The target is the exosporium leader peptide from Paenibacillaceae.

Target sequence: MTQLIDFRTSTNIVLANEGFPATTFPLGTPVAFGQVGLNVTPSDDNGGIRVLIKGEVGLFIFPDLEFDPVFQVDVVRGTTMNDPIISTTFVQYLAEIPGIQDITITAADFNVPPPQAGPLIYTIFATSVNVELGRPGPENFNASAYTG

Starting antibody Fv, numbered sequentially along each chain: VH: EVQLQESGPSLVKPSQTLSLTCSVTGDLVGNRKWSWIRKFPGNKLEYMGYIFRGGKTSYHPSLKSRISITRDTSKNQYYLQLNSVTTEDTATYYCASGSGAVWGAGTTVTVSS VL: DIVLTQSPATLSVTPGDSVSLSCRASQSVYGLLHWYQQKSHESPRLLIKYSSLSVSGIPSRFSGSGSGTDFTLSINSVETEDFGMYFCQQIEDSSFTFGGGTKLEIK

Folding the sequences together gives this model.
């Protein structure tokens, strides 16, 4: 029987300027927009640890962009982009179609080694690959750990 | 670095077509959005339009009936054509990158009989 | 068309003064507004993008603020090379309208 071990949420931006950008995603630099720490221990492990991950990030395509934007979302088991990457999503947009875009992702991690001490950490990053993009929100992230 | 240079006639007669060339160095003309902007006597700026990757164009609504922006990837140039000019089209014409980060030096065009 | 009204039309100052230039839009442009400088016999230069974002190579004495309809360009401690014309531009709609400009001149 599958058992929920822990569920954690992270909300970074609810809404800015009614979906209008307040800040930006800079060119080429990953921006952490959510992080959760799950209470998972080796004693919780009953046939493997599985984690369901969900994220949401809003972006704004400026009307005067010179290039078609590429946006990247990464889910990491850990705290940095040097830690194991669980999921990578790329989306390409047309520069001539400006405005708000919303990205939702679902990712899964399995055979997760339970930490000996401290929380099981997941972090979600957004990278605006080739142009600067608006950062209007929303920004949401959650993860659920299961066993059995 | 990207550099832009306008060229074309300095004098055009009313009712004729104004044709200008922008020469691009430091990038391929097909790689980004390029625009035309003009400054009238009295320091009023007007955004005229742009050409984007794949040759798509967008024009200021007041000019849409008589403006054409095109490009030639083999010469690495893009062009402005403005039909049926009047003395009110007398201005300094600039080519610029789509974001306004890079501008040419400008070329002054006088429309008079 | 979205009309941008810049004020004052002319601003006479002494080097070292701090100044603010106003741009008002006829309808909300949100944060979609740029500021340009144009000196005599030069091309326009982008100073501030998207109301308040810095542009590489622009001195830190230039800053922008505002959203909706009211926008401000601030110059902290004006230098002699700052005299010239200043324009705002909205990019909310496809007309990409410019303001009428403010002339910054030596007193």
């Amino acid at each position: 029987m599958t058992q929920l071990i822990d569920f954690r949420t992270s909300t970074n931006i609810v809404l800015a300027n009614e979906g209008f950008p307040a800040t930006t995603f800079p060119l080429g630099t990953p921006v952490a927009f959510g992080q959760v720490g799950l209470n998972v221990t080796p004693s919780d492990d009953n046939g493997g640890i599985r984690v369901l991950i969900k994220g949401e990030v809003g972006l704004f395509i400026f009307p005067d962009l010179e290039f078609d934007p590429v946006f990247q979302v990464d889910v990491v088991r850990g705290t940095t982009m040097n830690d194991p990457i669980i999921s990578t999503t790329f989306v390409q947009y047309l520069a001539e179609i400006p405005g708000i875009q919303d990205i939702t992702i679902t990712a899964a991690d399995f055979n997760v080694p339970p930490p000996q001490a401290g929380p099981l950490i997941y972090t979600i990053f957004a990278t605006s690959v080739n142009v600067e993009l608006g950062r209007p929100g929303p920004e949401n992230f959650n993860a659920s750990a299961y066993t059995g | 670095e990207v550099q832009l240079q306008e060229s074309g006639p300095s004098l055009v007669k009313p009712s004729q077509t104004l044709s200008l060339t922008c020469s691009v160095t430091g990038d391929l003309v097909g790689n980004r959005k390029w625009s035309w902007i003009r400054k009238f006597p009295g320091n009023k700026l007007e955004y005229m339009g742009y050409i984007f990757r794949g040759g798509k164009t967008s024009y200021h609504p007041s000019l849409k009936s008589r403006i054409s922006i095109t490009r030639d990837t083999s010469k690495n140039q893009y062009y402005l054509q403005l039909n049926s000019v009047t003395t009110e089209d007398t201005a300094t014409y600039y080519c610029a990158s789509g974001s306004g980060a890079v501008w040419g030096a400008g070329t002054t065009v006088t429309v008079s009989s | 068309d979205i009309v941008l009204t810049q004020s004052p039309a002319t601003l006479s100052v002494t080097p070292g003064d701090s100044v603010s230039l106003s741009c008002r839009a006829s309808q909300s442009v949100y944060g979609l507004l740029h500021w340009y400088q144009q000196k005599s016999h030069e091309s326009p230069r982008l100073l501030i993008k998207y109301s308040s974002l810095s542009v590489s190579g622009i001195p830190s004495r230039f800053s922008g603020s505002g959203s909706g309809t009211d926008f401000t360009l601030s110059i902290n401690s004006v230098e002699t090379e700052d005299f010239g014309m200043y324009f705002c531009q909205q990019i909310e709609d496809s007309s990409f309208t410019f303001g009428g400009g403010t002339k910054l001149e030596i007193k």

All structures and effects described here are predictions from a model, and none has been checked by experiment.

## Step 1: Heavy-chain Gly98 to Lys

Heavy-chain Gly98, in CDR-H3, hydrogen-bonds through its backbone to target Glu66. Changing it to Lys makes no appreciable predicted difference, and the parent is kept. The lysine lies against target Asp64 and bonds to the backbone of target Pro63, but heavy-chain Lys33 loses its own bond there. One lysine may simply be taking over from the other.

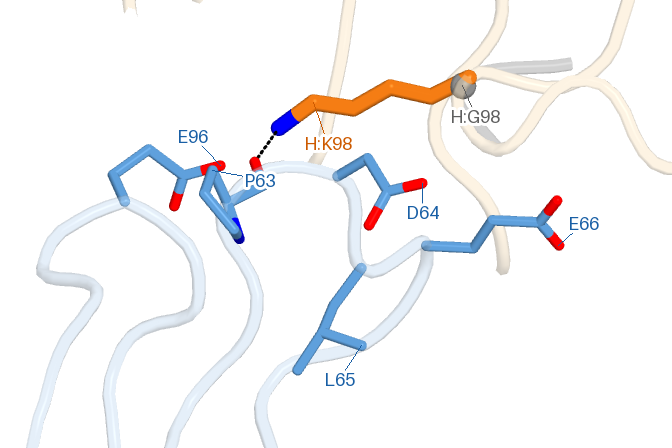
Heavy-chain Gly98 to Lys near target Pro63, Asp64 and Glu66, with the old side chain gray, the new one orange and target residues blue. Only one of the repeated predictions is pictured each time, with dashes for its possible hydrogen bonds; the text counts only contacts that most of the models share.

## Step 2: Light-chain Leu53 to Pro

In CDR-L2, light-chain Leu53 rests against target Thr24. Proline here is disfavored by the calculation and is discarded. It makes no lasting target contact, and the bond from heavy-chain Gly98 to target Glu66 disappears. Its rigid ring may distort a loop that also carries light-chain Tyr50, a partner of target Asp64.

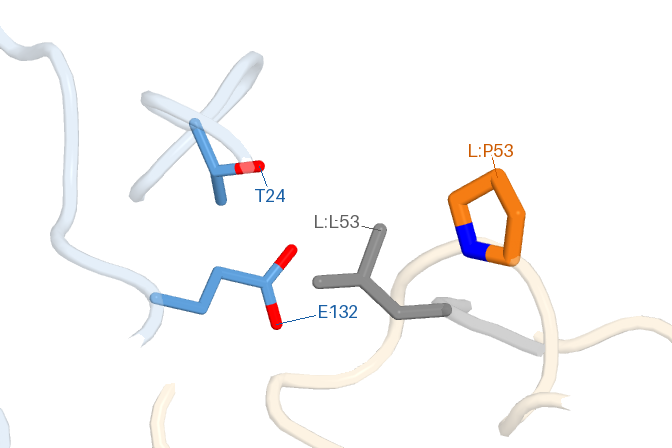
Light-chain Leu53 to Pro, with target Thr24 and Glu132.

## Step 3: Heavy-chain Ser97 to Thr, light-chain Phe96 to Trp

Heavy-chain Ser97 (CDR-H3), which hydrogen-bonds to target Glu66, becomes Thr, while light-chain Phe96 (CDR-L3), which contacts target Pro63 and Asp64, becomes Trp. The pair yields a predicted gain and forms the new parent. Thr97 preserves the hydrogen bond, Trp96 stays against Asp64, and light-chain Ile91 now meets Pro63. Slightly bulkier side chains may fit this target loop more snugly, although neither change can be credited alone.

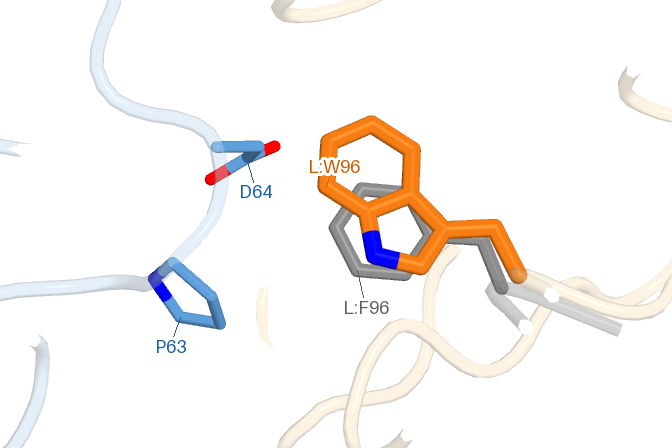
Light-chain Phe96 to Trp, with target Pro63 and Asp64.

## Step 4: Heavy-chain Lys33 to Asn

Heavy-chain Lys33, in CDR-H1, hydrogen-bonds to the target backbone at Pro63 and Leu65, and its own backbone pairs with that of target Glu66. With Asn substituted, the prediction is essentially unchanged and the parent stands. The amide bonds to the target backbone at Leu65 and Glu66, while heavy-chain Phe52 loses contact with target Glu66 and Phe67. A neutral hydrogen-bonding group apparently serves about as well as lysine.

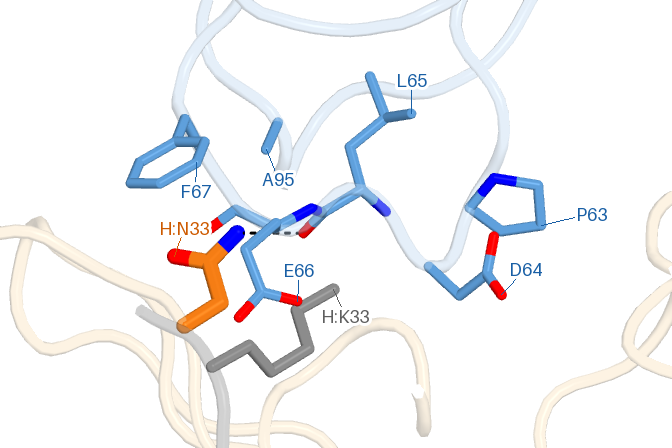
Heavy-chain Lys33 to Asn, beside target Pro63 through Phe67.

## Step 5: Heavy-chain Arg32 to Ala, Phe52 to Ile

Heavy-chain Arg32 (CDR-H1) forms a salt bridge with target Glu66 and touches Phe67. Heavy-chain Phe52 (CDR-H2) covers target Glu66 through Asp68, Ala95 and Glu96. Replacing them with Ala and Ile, respectively, brings a predicted loss, and both changes are dropped. Ala32 only grazes the target, and Ile52 retains just Glu96. The missing charge, the reduced packing or both could be responsible.

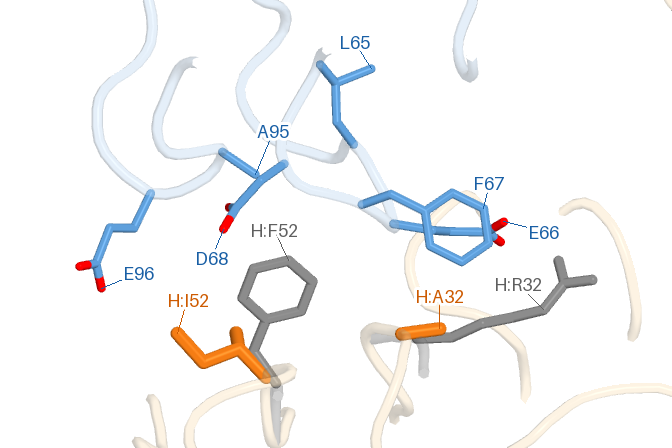
Heavy-chain Arg32 to Ala and Phe52 to Ile, with target Glu66, Phe67, Asp68, Ala95 and Glu96.

## Step 6: Heavy-chain Asp27 to Leu

Heavy-chain Asp27, in CDR-H1, only brushes target Phe67. The calculation is indifferent to Leu in its place, so Asp stays. Leucine finds no stable partner, suggesting that the position is too peripheral for a hydrophobic side chain to help.

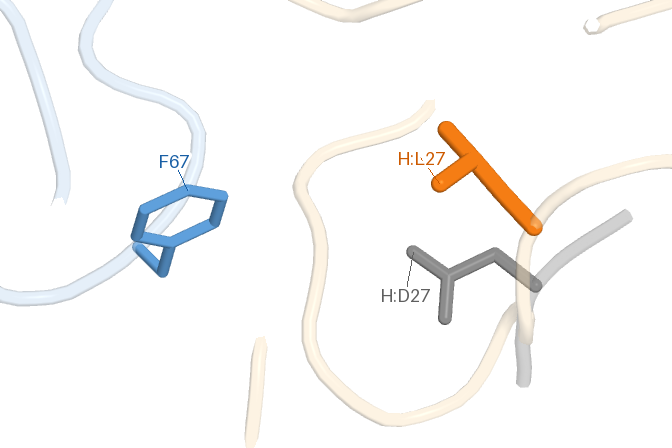
Heavy-chain Asp27 to Leu, with target Phe67.

## Step 7: Light-chain Gly31 to Leu

Light-chain Gly31, in CDR-L1, makes marginal contact with target Phe20. Introducing Leu leaves the design about level with the parent, which is retained. The new side chain reaches target Pro21, Ala22 and Phe62, but the heavy chain gives up contacts with target Glu66 and Phe67. Packing added on one side may be offset on the other.

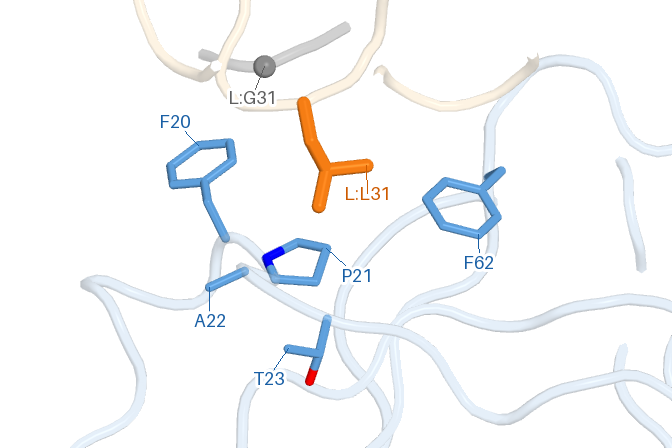
Light-chain Gly31 to Leu, with target Phe20, Pro21, Ala22 and Phe62.

## Step 8: Heavy-chain Lys33 to Phe, light-chain Leu53 to Ile

Heavy-chain Lys33, with its bonds to the target backbone, changes to Phe. Light-chain Leu53, now barely reaching target Ala22 and Thr24, changes to Ile. The calculation disfavors the combination, and it is set aside. Ile53 contacts Thr24. Phe33 lies along target Asp64 through Glu66 without hydrogen bonds, and heavy-chain Arg32 loses its salt bridge. A nonpolar ring against this acidic loop is the likelier cause, though the two changes are not separated.

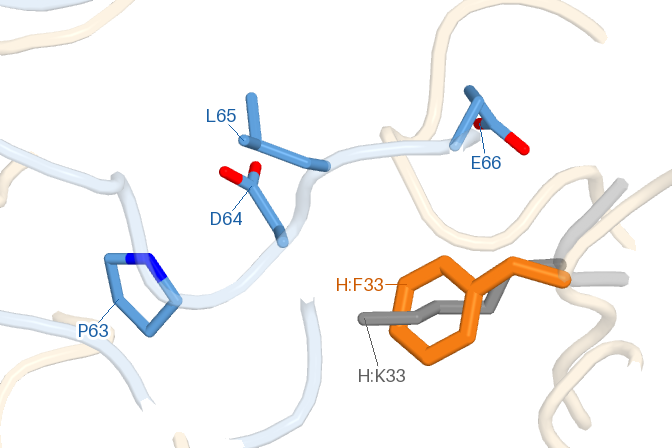
Heavy-chain Lys33 to Phe, beside target Pro63 through Glu66.

## Step 9: Heavy-chain Arg53 to Gln

Heavy-chain Arg53, in CDR-H2, sits just within reach of target Asp68. A predicted loss follows its change to Gln, so Arg remains. Glutamine does add a hydrogen bond to the Asp68 backbone, and the contacts therefore do not explain the result. Longer-range attraction between arginine and this acidic surface may be worth more.

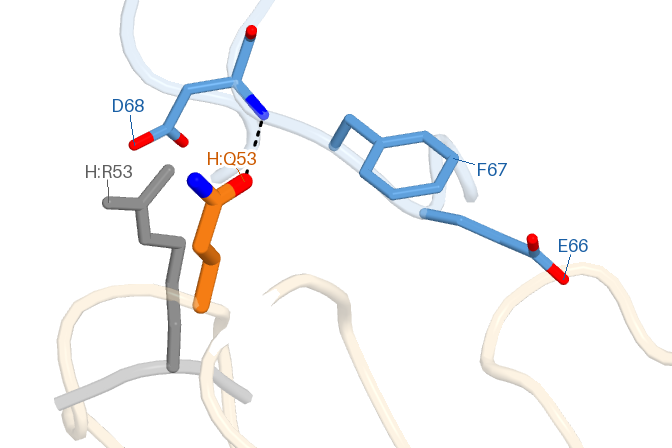
Heavy-chain Arg53 to Gln, with target Glu66, Phe67 and Asp68.

## Step 10: Light-chain Tyr50 to Phe

Light-chain Tyr50, in CDR-L2, presses against target Phe62 and Asp64 and hydrogen-bonds to the latter. Changing it to Phe causes a large predicted loss, and the parent is kept. The ring holds its contacts, but the bond to Asp64 is gone, as is the backbone pairing of heavy-chain Lys33 with target Glu66. Covering a carboxylate with a ring that offers no polar partner is probably costly.

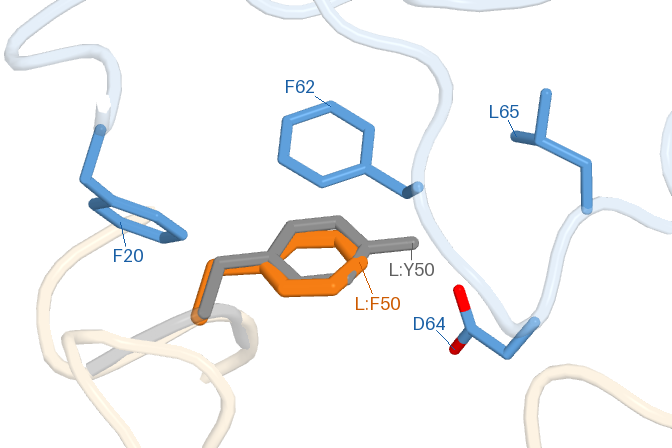
Light-chain Tyr50 to Phe, with target Phe62 and Asp64.

## Step 11: Heavy-chain Lys33 to Arg

Heavy-chain Lys33, still bonded to the target backbone at Pro63, Leu65 and Glu66, becomes Arg. This change is favored by the calculation and is carried forward. Arginine maintains those bonds and also lies against target Asp64. Its broad, positively charged guanidinium group plausibly suits a loop rich in carbonyls and carboxylates.

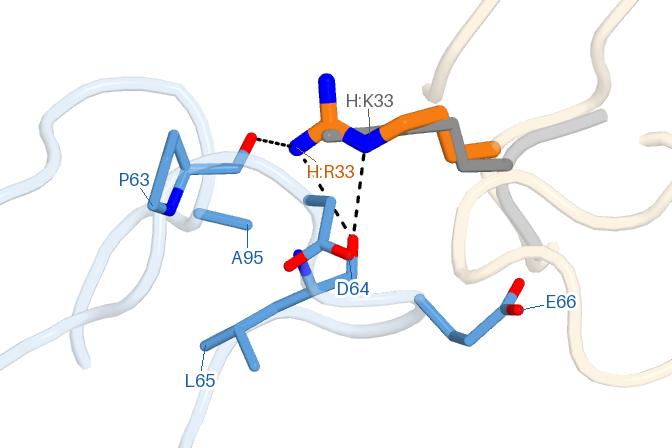
Heavy-chain Lys33 to Arg, beside target Pro63 through Glu66.

## Step 12: Heavy-chain Gly98 to His, light-chain Tyr50 to Thr

Heavy-chain Gly98, now only skimming target Asp64 and Glu66, becomes His. Light-chain Tyr50, which contacts target Phe62 and bonds to Asp64, becomes Thr. No clear predicted gain or loss results, and neither change is adopted. Thr50 touches only Phe62, His98 settles against Asp64, and heavy-chain Arg33 shifts toward target Glu66 and Ala95. Losing the tyrosine bond is thus tolerable here, perhaps because threonine, unlike phenylalanine, does not cover the carboxylate, or because histidine compensates.

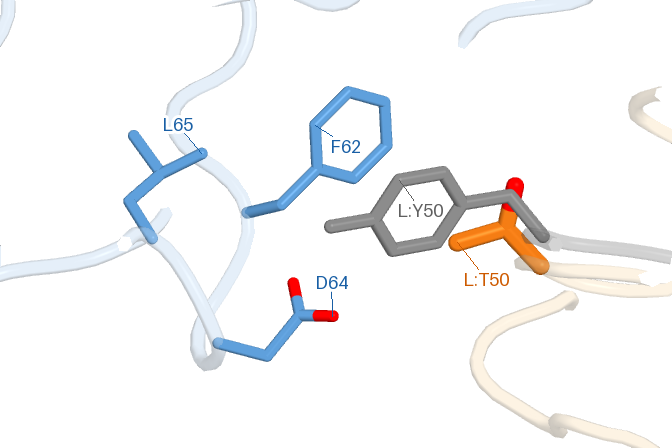
Light-chain Tyr50 to Thr, with target Phe62, Asp64 and Leu65.

## Step 13: Light-chain Ile91 to Thr

Light-chain Ile91, in CDR-L3, sits against target Pro63 and Asp64. Threonine here is strongly disfavored by the calculation and is rejected. The complex can no longer be modelled with confidence, so new contacts cannot be assigned. The smaller, more polar side chain may remove support that seats the target loop.

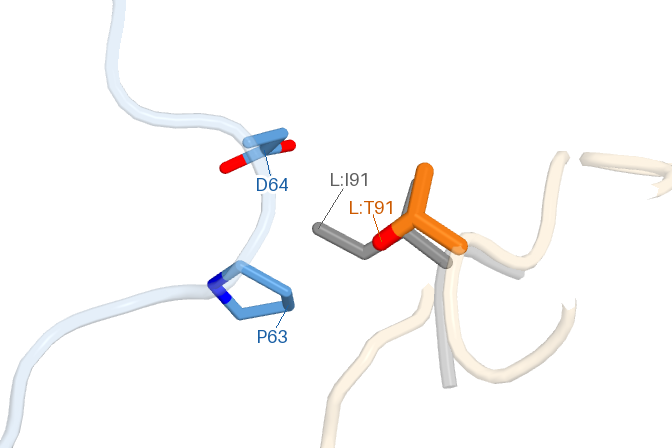
Light-chain Ile91 to Thr, with target Pro63 and Asp64.

## Step 14: Heavy-chain Gly98 to Lys

Heavy-chain Gly98, in slight contact with target Asp64 and Glu66, again changes to Lys, now alongside heavy-chain Arg33 and Thr97 and light-chain Trp96. The outcome is a predicted gain, and the change is kept. Lys98 bonds to the target backbone at Pro63 and Leu65, contacts Asp64 and forms a salt bridge with Glu96, while its own backbone bonds to Glu66. Heavy-chain Arg33 releases target Leu65 and pairs with Asp68. The two basic residues appear to divide the acidic surface between them, which may explain the difference from step 1.

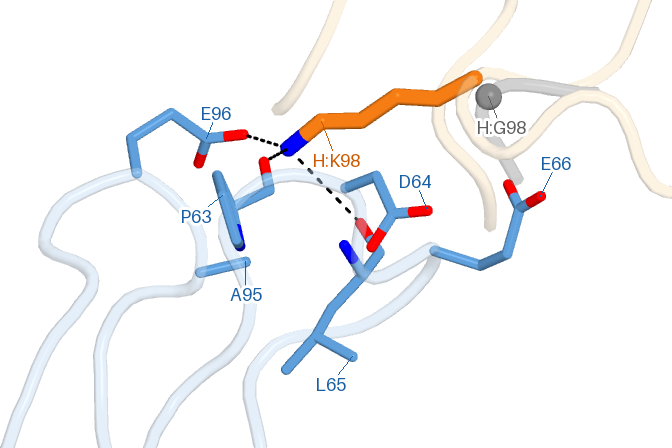
Heavy-chain Gly98 to Lys, with target Pro63 through Glu66 and Glu96.

## The resulting design

The best design carries heavy-chain Arg33, Thr97 and Lys98 with light-chain Trp96. It shows a large predicted gain over the start, and its interface is modelled with confidence.

Final sequence: VH: EVQLQESGPSLVKPSQTLSLTCSVTGDLVGNRRWSWIRKFPGNKLEYMGYIFRGGKTSYHPSLKSRISITRDTSKNQYYLQLNSVTTEDTATYYCATKSGAVWGAGTTVTVSS VL: DIVLTQSPATLSVTPGDSVSLSCRASQSVYGLLHWYQQKSHESPRLLIKYSSLSVSGIPSRFSGSGSGTDFTLSINSVETEDFGMYFCQQIEDSSWTFGGGTKLEIK

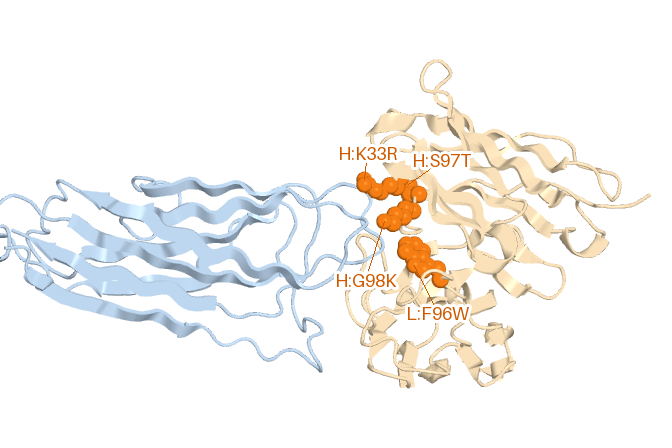
The final complex, with the target pale blue, the binder pale orange and side chains that differ from the start as orange spheres.

The predictions favor a binder centered on the target loop from Phe62 to Asp68, together with nearby Glu96. On the heavy chain, they favor long basic side chains at 33, 53 and 98, a small hydroxyl-bearing residue at 97 for target Glu66, and retention of Arg32 and Phe52, which were tested only together. On the light chain, they favor Ile91 and an aromatic residue at 96 against target Pro63 and Asp64, with Tyr50 bonding to Asp64.

The calculation argues against Phe at light-chain 50, Thr at light-chain 91, Pro at light-chain 53, Gln at heavy-chain 53 and, less certainly, Phe at heavy-chain 33. Extra hydrophobic bulk at the periphery brings no predicted benefit, whereas added positive charge is favored when it finds an acidic partner of its own.